# A minibinder interface on a DUF924 domain-containing protein

A tyrosine, set in a loop just beyond a proline and a pair of glycines, was the most distinctive residue of this site on a DUF924 domain-containing protein from Alphaproteobacteria bacterium. All structures and outcomes were computed rather than measured, each effect coming from a comparison of predicted interfaces.

Target sequence: MTENTSPQDVLDFWFDAPGGPEYGQKRDIWFKKDDGFDDLIRSKFLSATDTALAGGFADWEDDLHNSLALILLLDQFPRNLFRGSDRSFAGDDRSRPVANKAIKAGAGDQFFMHQQLFTYLPFVHSEDLADQARGVELMQSLPENDGKKESVDSAIRHQEIVERFGHFPHRNDVVGRISTAEEVEFLKGPNSSF

Starting binder sequence: MFFDDFYGGNEAAEKKIKKVEKIGDPRGEEIIKKIRELAEFYSMFMFKFGGDEDAKELVEKVRQTFKSEMYKLFSKLQRILEKDEAKKKKKKQ

Structure prediction before any mutation:
């Protein structure tokens, strides 16, 4: 299974093939919890995700499109596969350097809007304020598309949370952080997570 | 142009190509030329070697390379379509 997983397998799965009906379109499934979608990711990509989290696929970093596939294995698939575990975030630190390299290689010029979106999400997911500021700027640089406003608004909301608390309070239980009283009150409200 | 079910069918791919042709962007025309040249090469290669057991590893490498390169070219076409659609929305405002 893992020996047959290619970067293109990941990209076709996430974005559809160029002839497919969802290629170039927003897919609602990207942003909702769906057990069937999680199971599909598990059946196809669990081994590849584990390999990426262990530091594998360095050669994928040398090609713009292959690096996006690697970013998905580091930033997106762990969130589908390991819900409720700190393993959800295990790829985040590696995903940002990979994304930086892709940006330098021309992601903004060569990728369509949603490919850029997923290239930039690692910065939005960081608990570092400088990364958060960059995430907002990158989302503001997205091509005009119906989903751009939502992407920018979401990035700004991530930034506001990290500015306020120094991290994401919704991760506290999963990563073993004690919530402050202010964070406990924040977590009772709507939209305290993503 | 002939893609078969390789990328989900020729009709959707041809529609995107035709939309970009109507825009008239010289960059899009270059990309379309490459897509057509690669599709013709791939069709001829697969006609000659696609069922050849002795060429099995080569056929798989060519198939994967073609798939990857076409994906990259269609990503650039999609980018051109996005820019054109954004211009049309601004003119309607």
């Amino acid at each position: 299974m893992t020996e047959n997983t290619s970067p293109q397998d990941v990209l076709d799965f996430w974005f559809d093939a160029p002839g497919g009906p969802e290629y170039g379109q927003k897919r609602d499934i990207w942003f909702k919890k769906d057990d069937g979608f999680d199971d599909l990711i598990r059946s196809k990509f669990l081994s590849a995700t584990d390999t990426a989290l262990a530091g594998g696929f360095a050669d994928w970093e040398d090609d713009l499109h292959n690096s996006l596939a690697l970013i998905l294995l580091l930033d997106q698939f762990p969130r589908n596969l390991f819900r409720g575990s700190d393993r959800s975030f295990a790829g985040d630190d590696r995903s940002r350097p990979v994304a930086n390299k892709a940006i330098k290689a021309g992601a903004g010029d060569q990728f369509f809007m949603h490919q850029q979106l997923f290239t930039y999400l690692p910065f939005v997911h960081s608990e570092d304020l400088a990364d958060q500021a960059r995430g907002v700027e990158l989302m503001q640089s997205l091509p005009e598309n119906d989903g751009k406003k939502e992407s920018v608004d979401s990035a700004i909301r991530h930034q506001e949370i990290v500015e306020r608390f120094g991290h994401f309070p919704h991760r506290n239980d999963v990563v073993g952080r004690i919530s402050t009283a202010e964070e406990v009150e924040f977590l009772k409200g709507p939209n305290s997570s993503f | 142009m002939f893609f078969d079910d390789f990328y989900g069918g020729n009709e959707a791919a041809e529609k995107k190509i035709k939309k970009v042709e109507k825009i008239g962007d010289p960059r899009g025309e270059e990309i379309i030329k490459k897509i057509r040249e690669l599709a013709e090469f791939y069709s001829m290669f697969m006609f000659k070697f696609g069922g050849d057991e002795d060429a099995k590893e080569l056929v798989e490498k060519v198939r994967q390379t073609f798939k990857s390169e076409m994906y990259k070219l269609f990503s650039k076409l999609q980018r051109i379509l996005e820019k054109d659609e954004a211009k049309k929305k601004k003119k309607k405002q």

The 93-residue binder met the target mainly through its third helix, while its first helix and the preceding loop lay near the target's Pro18 and Tyr23. Each trial made replacements in the parent sequence, the best design up to that point.

## The third helix and the target's loops

For predicted binding to the target, E82T was severely harmful. The binder's Glu82, in the third helix, had rested against target Phe112 and Met113 and hydrogen-bonded to the Met113 backbone. With the shorter, branched threonine, the complex could not be modelled reliably, suggesting that glutamate's reach helped to seat the helix.

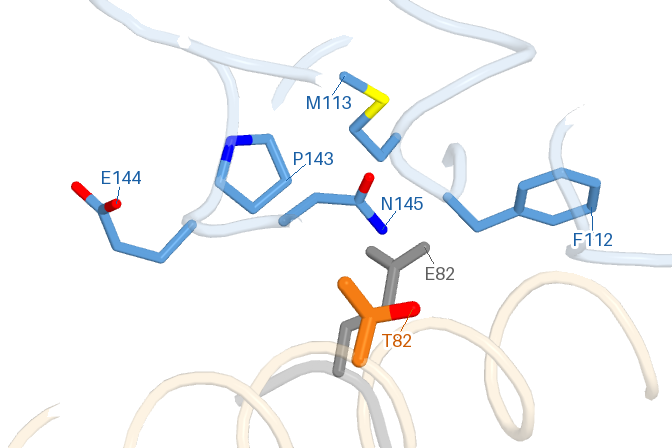
The E82T replacement, with the old side chain in gray, the new one in orange and target residues including Phe112 and Met113 in blue. Here and below, any dashes link polar atoms that lie close in one sampled model; some don't hold up in repeat predictions, and the text doesn't count them.

The A13L variant was predicted to engage the target more strongly than the parent sequence did, and was carried forward. Ala13, in the binder's first helix, had made no lasting contact, whereas leucine reached target Pro18 and Gly19. Covering the nonpolar proline ring probably outweighed losses elsewhere, including the salt bridge from binder Lys67 to target Asp12.

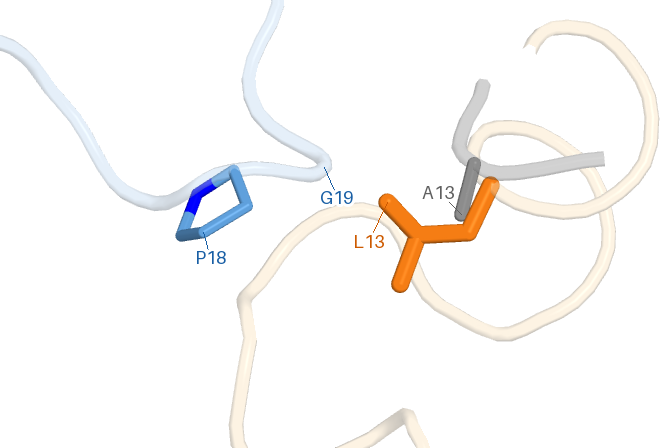
A13L beside target Pro18 and Gly19.

## The middle of the third helix

Against the parent sequence, Y71F+I80M was predicted to leave binding about the same. Phenylalanine preserved the contacts of binder Tyr71 with target Gln8, Leu11 and Pro18 and added Tyr23 and His65, so the ring seemed to matter more than the hydroxyl. Binder position 80 stayed clear of the target.

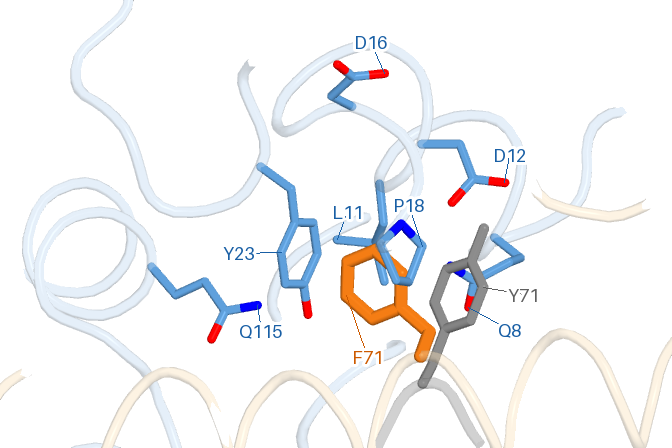
Y71F among target Gln8, Leu11, Pro18 and Tyr23.

In the modelled complex, S75T was essentially inconsequential. Binder Ser75 had hydrogen-bonded to target Tyr23, Gln115 and the Gln110 backbone. Threonine kept a bond to Tyr23 and, with its extra methyl group, leaned on His65 and Phe111, apparently an even exchange of polar contact for packing.

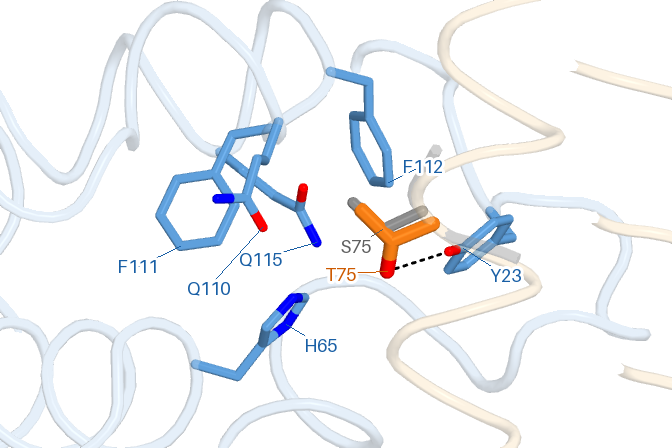
S75T near target Tyr23, His65, Phe111 and Gln115.

## The basic positions and their neighbours

The K16R+K67R variant bound more strongly than its parent in the prediction, and became the parent sequence. In the binder's first helix, Arg16 kept lysine's hydrogen bond to the target Pro18 backbone and added contact with Tyr23. In the third, Lys67 had made no consistent contact, but Arg67 engaged target Gln8 and formed salt bridges with Asp9 and Asp12. Arginine's broad, charged tip suits neighbouring carboxylates, although this trial could not apportion the gain.

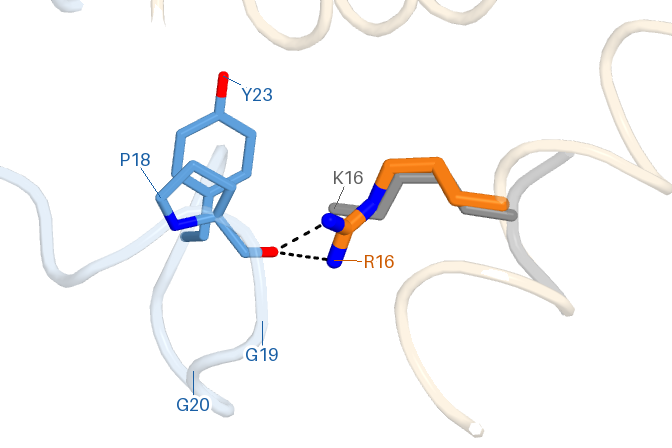
K16R beside target Pro18, Gly19, Gly20 and Tyr23.

Y71F+S75T left the binder's predicted affinity much as it was. Binder Phe71 kept tyrosine's packing except against target Tyr23, while Thr75 traded side-chain hydrogen bonds to target Tyr23 and Gln115 for contact with His65 and Phe111. Both conservative replacements again appeared to be tolerated.

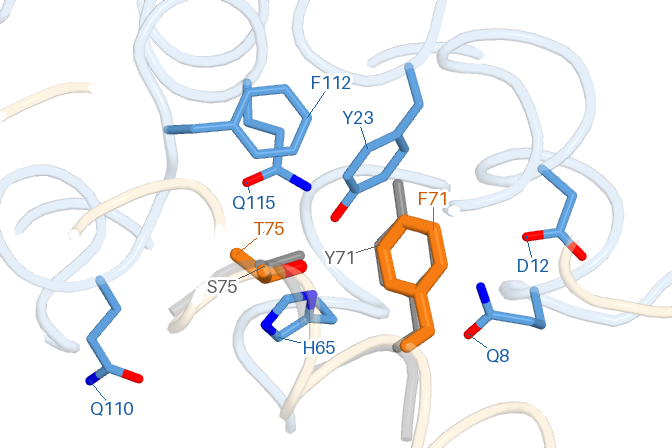
Y71F+S75T with target Gln8, Tyr23, His65 and Gln115.

For computed binding, S68G+A86Y made little difference. Binder position 68 only grazed target Gln8, as either serine or glycine. Further along the third helix, Tyr86 settled against target Glu144, which alanine had merely brushed, but this peripheral contact brought no evident net gain.

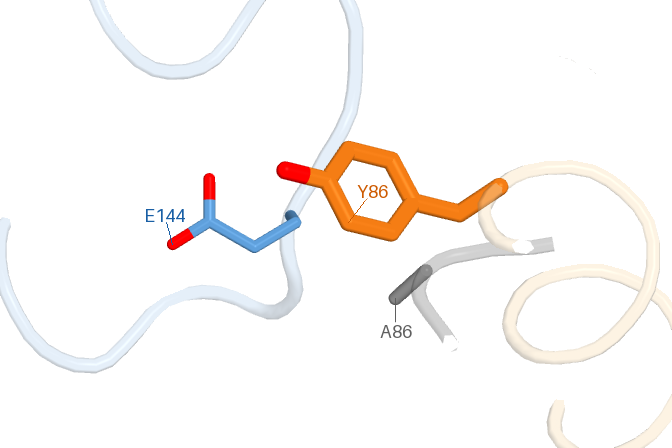
A86Y beside target Glu144.

The K72G+E82V variant was predicted to engage the target far less strongly than the parent sequence did. Binder Gly72 gave up lysine's salt bridge with target Asp63 and most of its contact with His65, and Val82 lost glutamate's hold on target Phe112 and Met113. The result echoed E82T, but the missing charge pair or glycine's tendency to loosen helices could also have contributed.

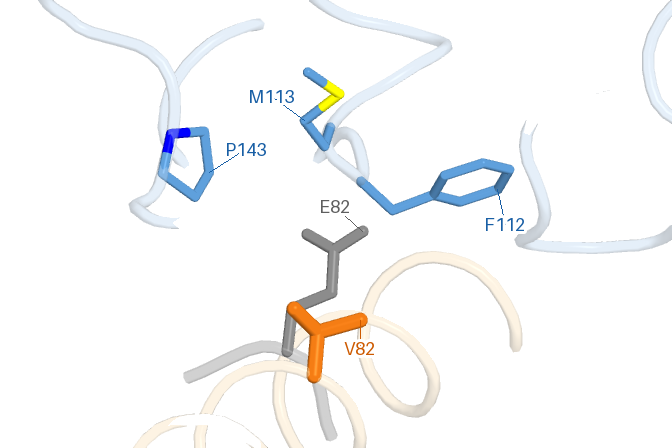
E82V near target Phe112, Met113 and Pro143.

Relative to the parent sequence, R67N+F74W was predicted to make a much poorer binder. The short, neutral Asn67 lost arginine's salt bridges with target Asp9 and Asp12 and scarcely reached Gln8. Binder Trp74 still lay against target Pro18 but lacked the backbone hydrogen bond that Phe74 had made to Tyr23. Lost charge pairing, added bulk or both may have been responsible.

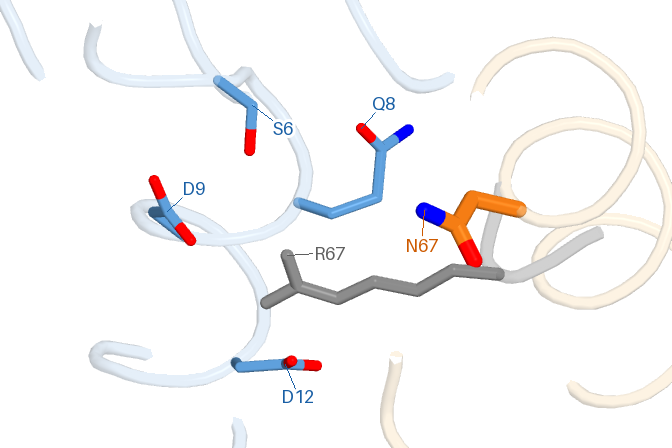
R67N facing target Gln8, Asp9 and Asp12.

R16H+Y71F was harmful to predicted binding. Binder His16 retained contact with target Tyr23 but lost arginine's hydrogen bond to the Pro18 backbone, and Phe71 kept its packing except against Tyr23. Since Y71F had been tolerated in other pairings, the shorter histidine was the likelier cause.

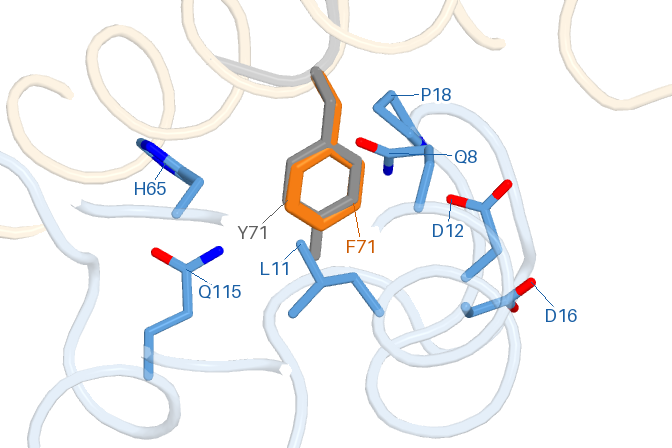
Y71F among target Gln8, Leu11, Pro18 and His65.

The R67K+Y71F variant held the target less strongly than its parent in the prediction. Binder Phe71 preserved all of tyrosine's packing. Lys67 still paired with target Asp12 but lost the salt bridge to Asp9 and the hydrogen bond to the Gln8 backbone. This suggested that arginine's ability to span several partners mattered beyond its charge.

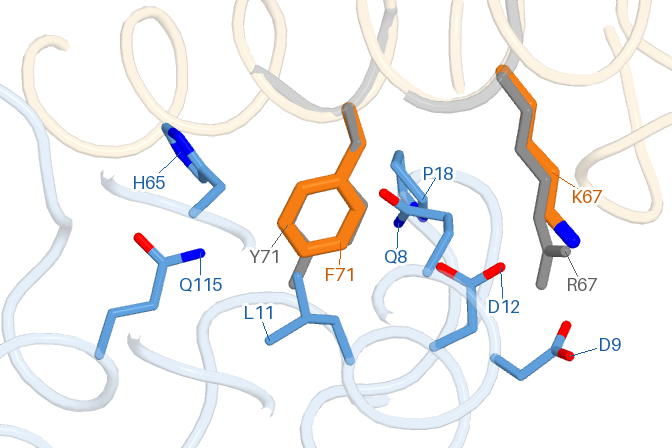
R67K+Y71F with target Gln8, Asp9, Leu11 and Asp12.

## The binder's first loop and the patch around target Phe112

Against the parent sequence, Y7N+E82D was predicted to give a poorer binder. In the binder's first loop, Asn7 exchanged tyrosine's packing on target Pro18 for a backbone hydrogen bond with Gly19. Binder Asp82 kept glutamate's charge but, being one carbon shorter, only skimmed target Phe112 and Met113 and lost the bond to the Met113 backbone.

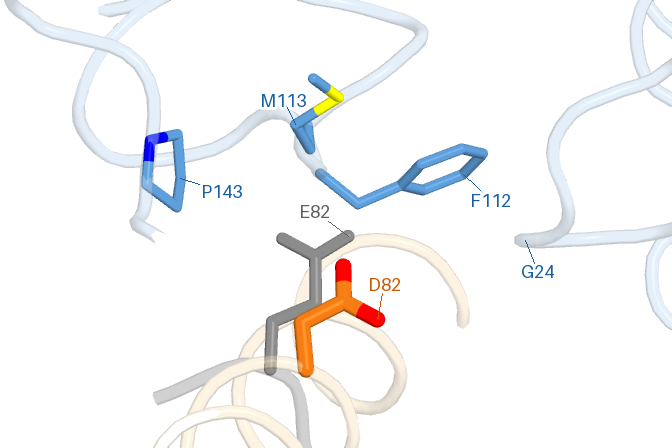
E82D near target Gly24, Phe112 and Met113.

Y7N alone was largely inconsequential for predicted binding. Binder Tyr7 had rested on target Pro18, and asparagine made no stable contact in its place. The ring therefore seemed dispensable, which pointed to E82D as the source of the preceding loss.

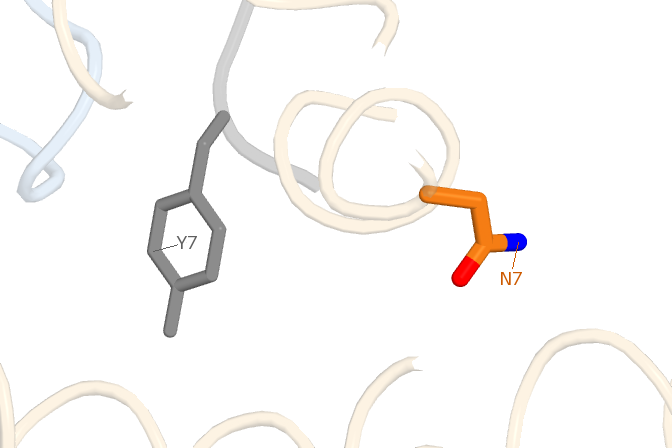
Y7N, with the old binder laid onto the new pose and no target residue close enough to be drawn.

The S75T+R79V variant was computed to engage the target more strongly than the parent sequence did, and both replacements were kept. Binder Thr75 retained its backbone bond to target Tyr23 and packed against His65, giving up serine's side-chain hydrogen bonds. In the next helical turn, Arg79 had touched target Phe111 and Pro143, whereas Val79 sat against Phe111 and Phe112. A compact hydrophobic group suits these aromatic rings, and S75T alone had been neutral on an earlier parent, so valine probably drove the gain, though it was never tested alone.

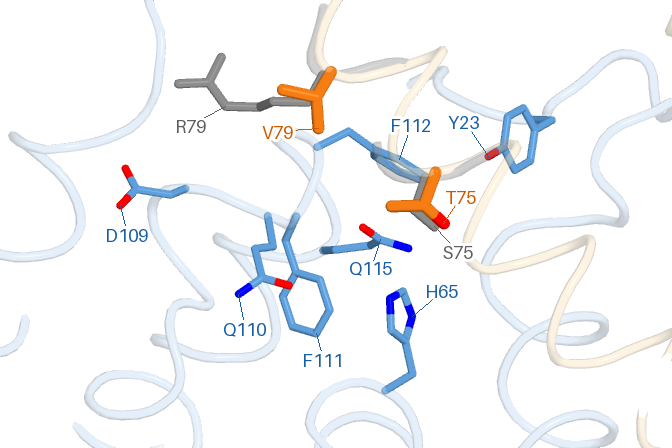
S75T+R79V with target Tyr23, His65, Phe111 and Phe112.

## The binder's ends and the loop around target Pro18

Y7N+K92N was predicted to leave the binder effectively unchanged. Binder Asn7 lost tyrosine's contact with target Pro18 and the backbone bond with Gly19, again at no apparent cost. Position 92, near the binder's C-terminus, had no persistent target contact as either residue.

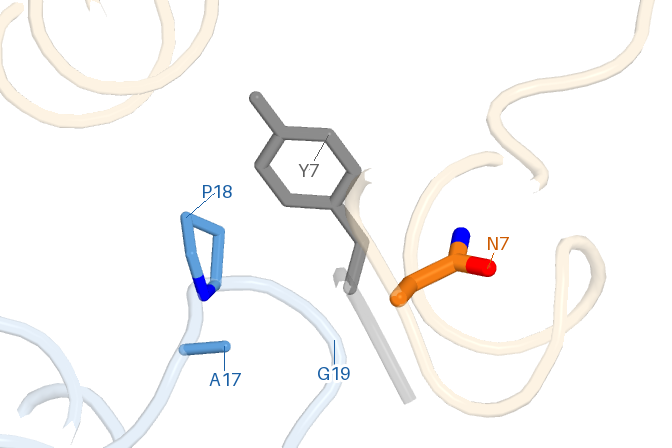
Y7N near target Ala17, Pro18 and Gly19.

For predicted binding, L13S+F74L was detrimental. The small, polar Ser13 surrendered most of leucine's packing on target Pro18 and Gly19, while binder Leu74 preserved phenylalanine's contacts with target Pro18 and Tyr23. The earlier gain from A13L implicated position 13, although losing the aromatic ring at 74 could have played a part.

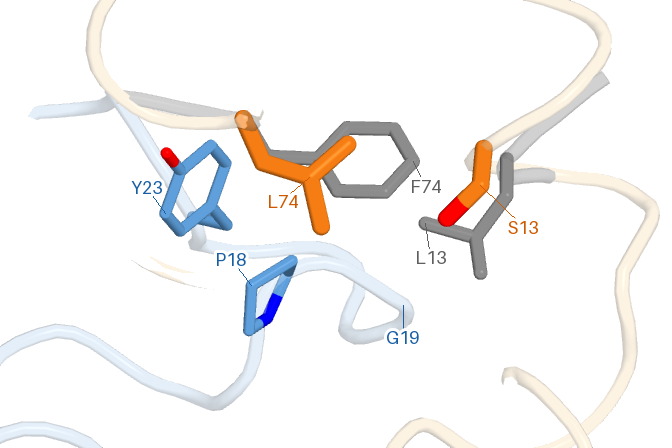
L13S+F74L around target Pro18, Gly19 and Tyr23.

## The resulting interface

The best design carried A13L+K16R+K67R+S75T+R79V. It was predicted to bind far better than the starting binder, with a confidently modelled interface.

Final binder sequence: MFFDDFYGGNEALEKRIKKVEKIGDPRGEEIIKKIRELAEFYSMFMFKFGGDEDAKELVEKVRQTFRSEMYKLFTKLQVILEKDEAKKKKKKQ

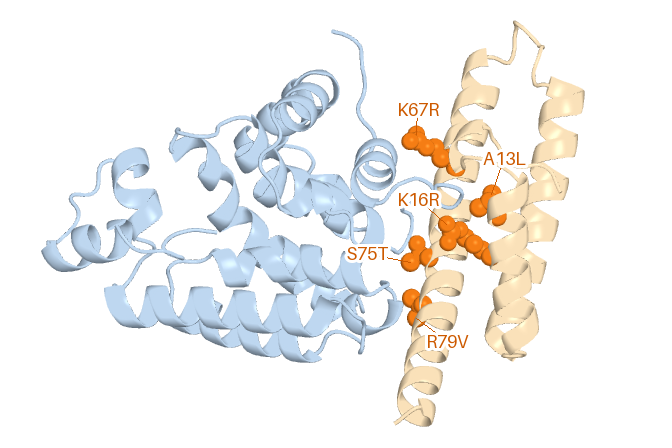
The whole final complex, with the target in pale blue, the binder in pale orange and the side chains that differ from the start as orange spheres.

## What the target favored

The predictions favored nonpolar cover for the target's proline and aromatic residues. Binder Leu13, Tyr71 and Phe74 surrounded target Pro18, with phenylalanine also tolerated at 71. Binder Val79 suited target Phe111 and Phe112, and position 75 accepted serine or threonine.

The polar contacts appeared to need long side chains: glutamate at binder position 82 to reach the target Met113 backbone, arginine at 67 to span target Asp9 and Asp12, and arginine at 16 to meet the target's Pro18 backbone and Tyr23. Binder Lys72, paired with target Asp63, was retained but never tested alone.

Above all, the predictions argued against shortening Glu82. Lysine or asparagine at 67, histidine at 16, serine at 13, glycine at 72 and tryptophan or leucine at 74 also accompanied weaker predicted binding, though only in paired replacements. The changes tried at binder positions 7, 68, 80, 86 and 92 offered little.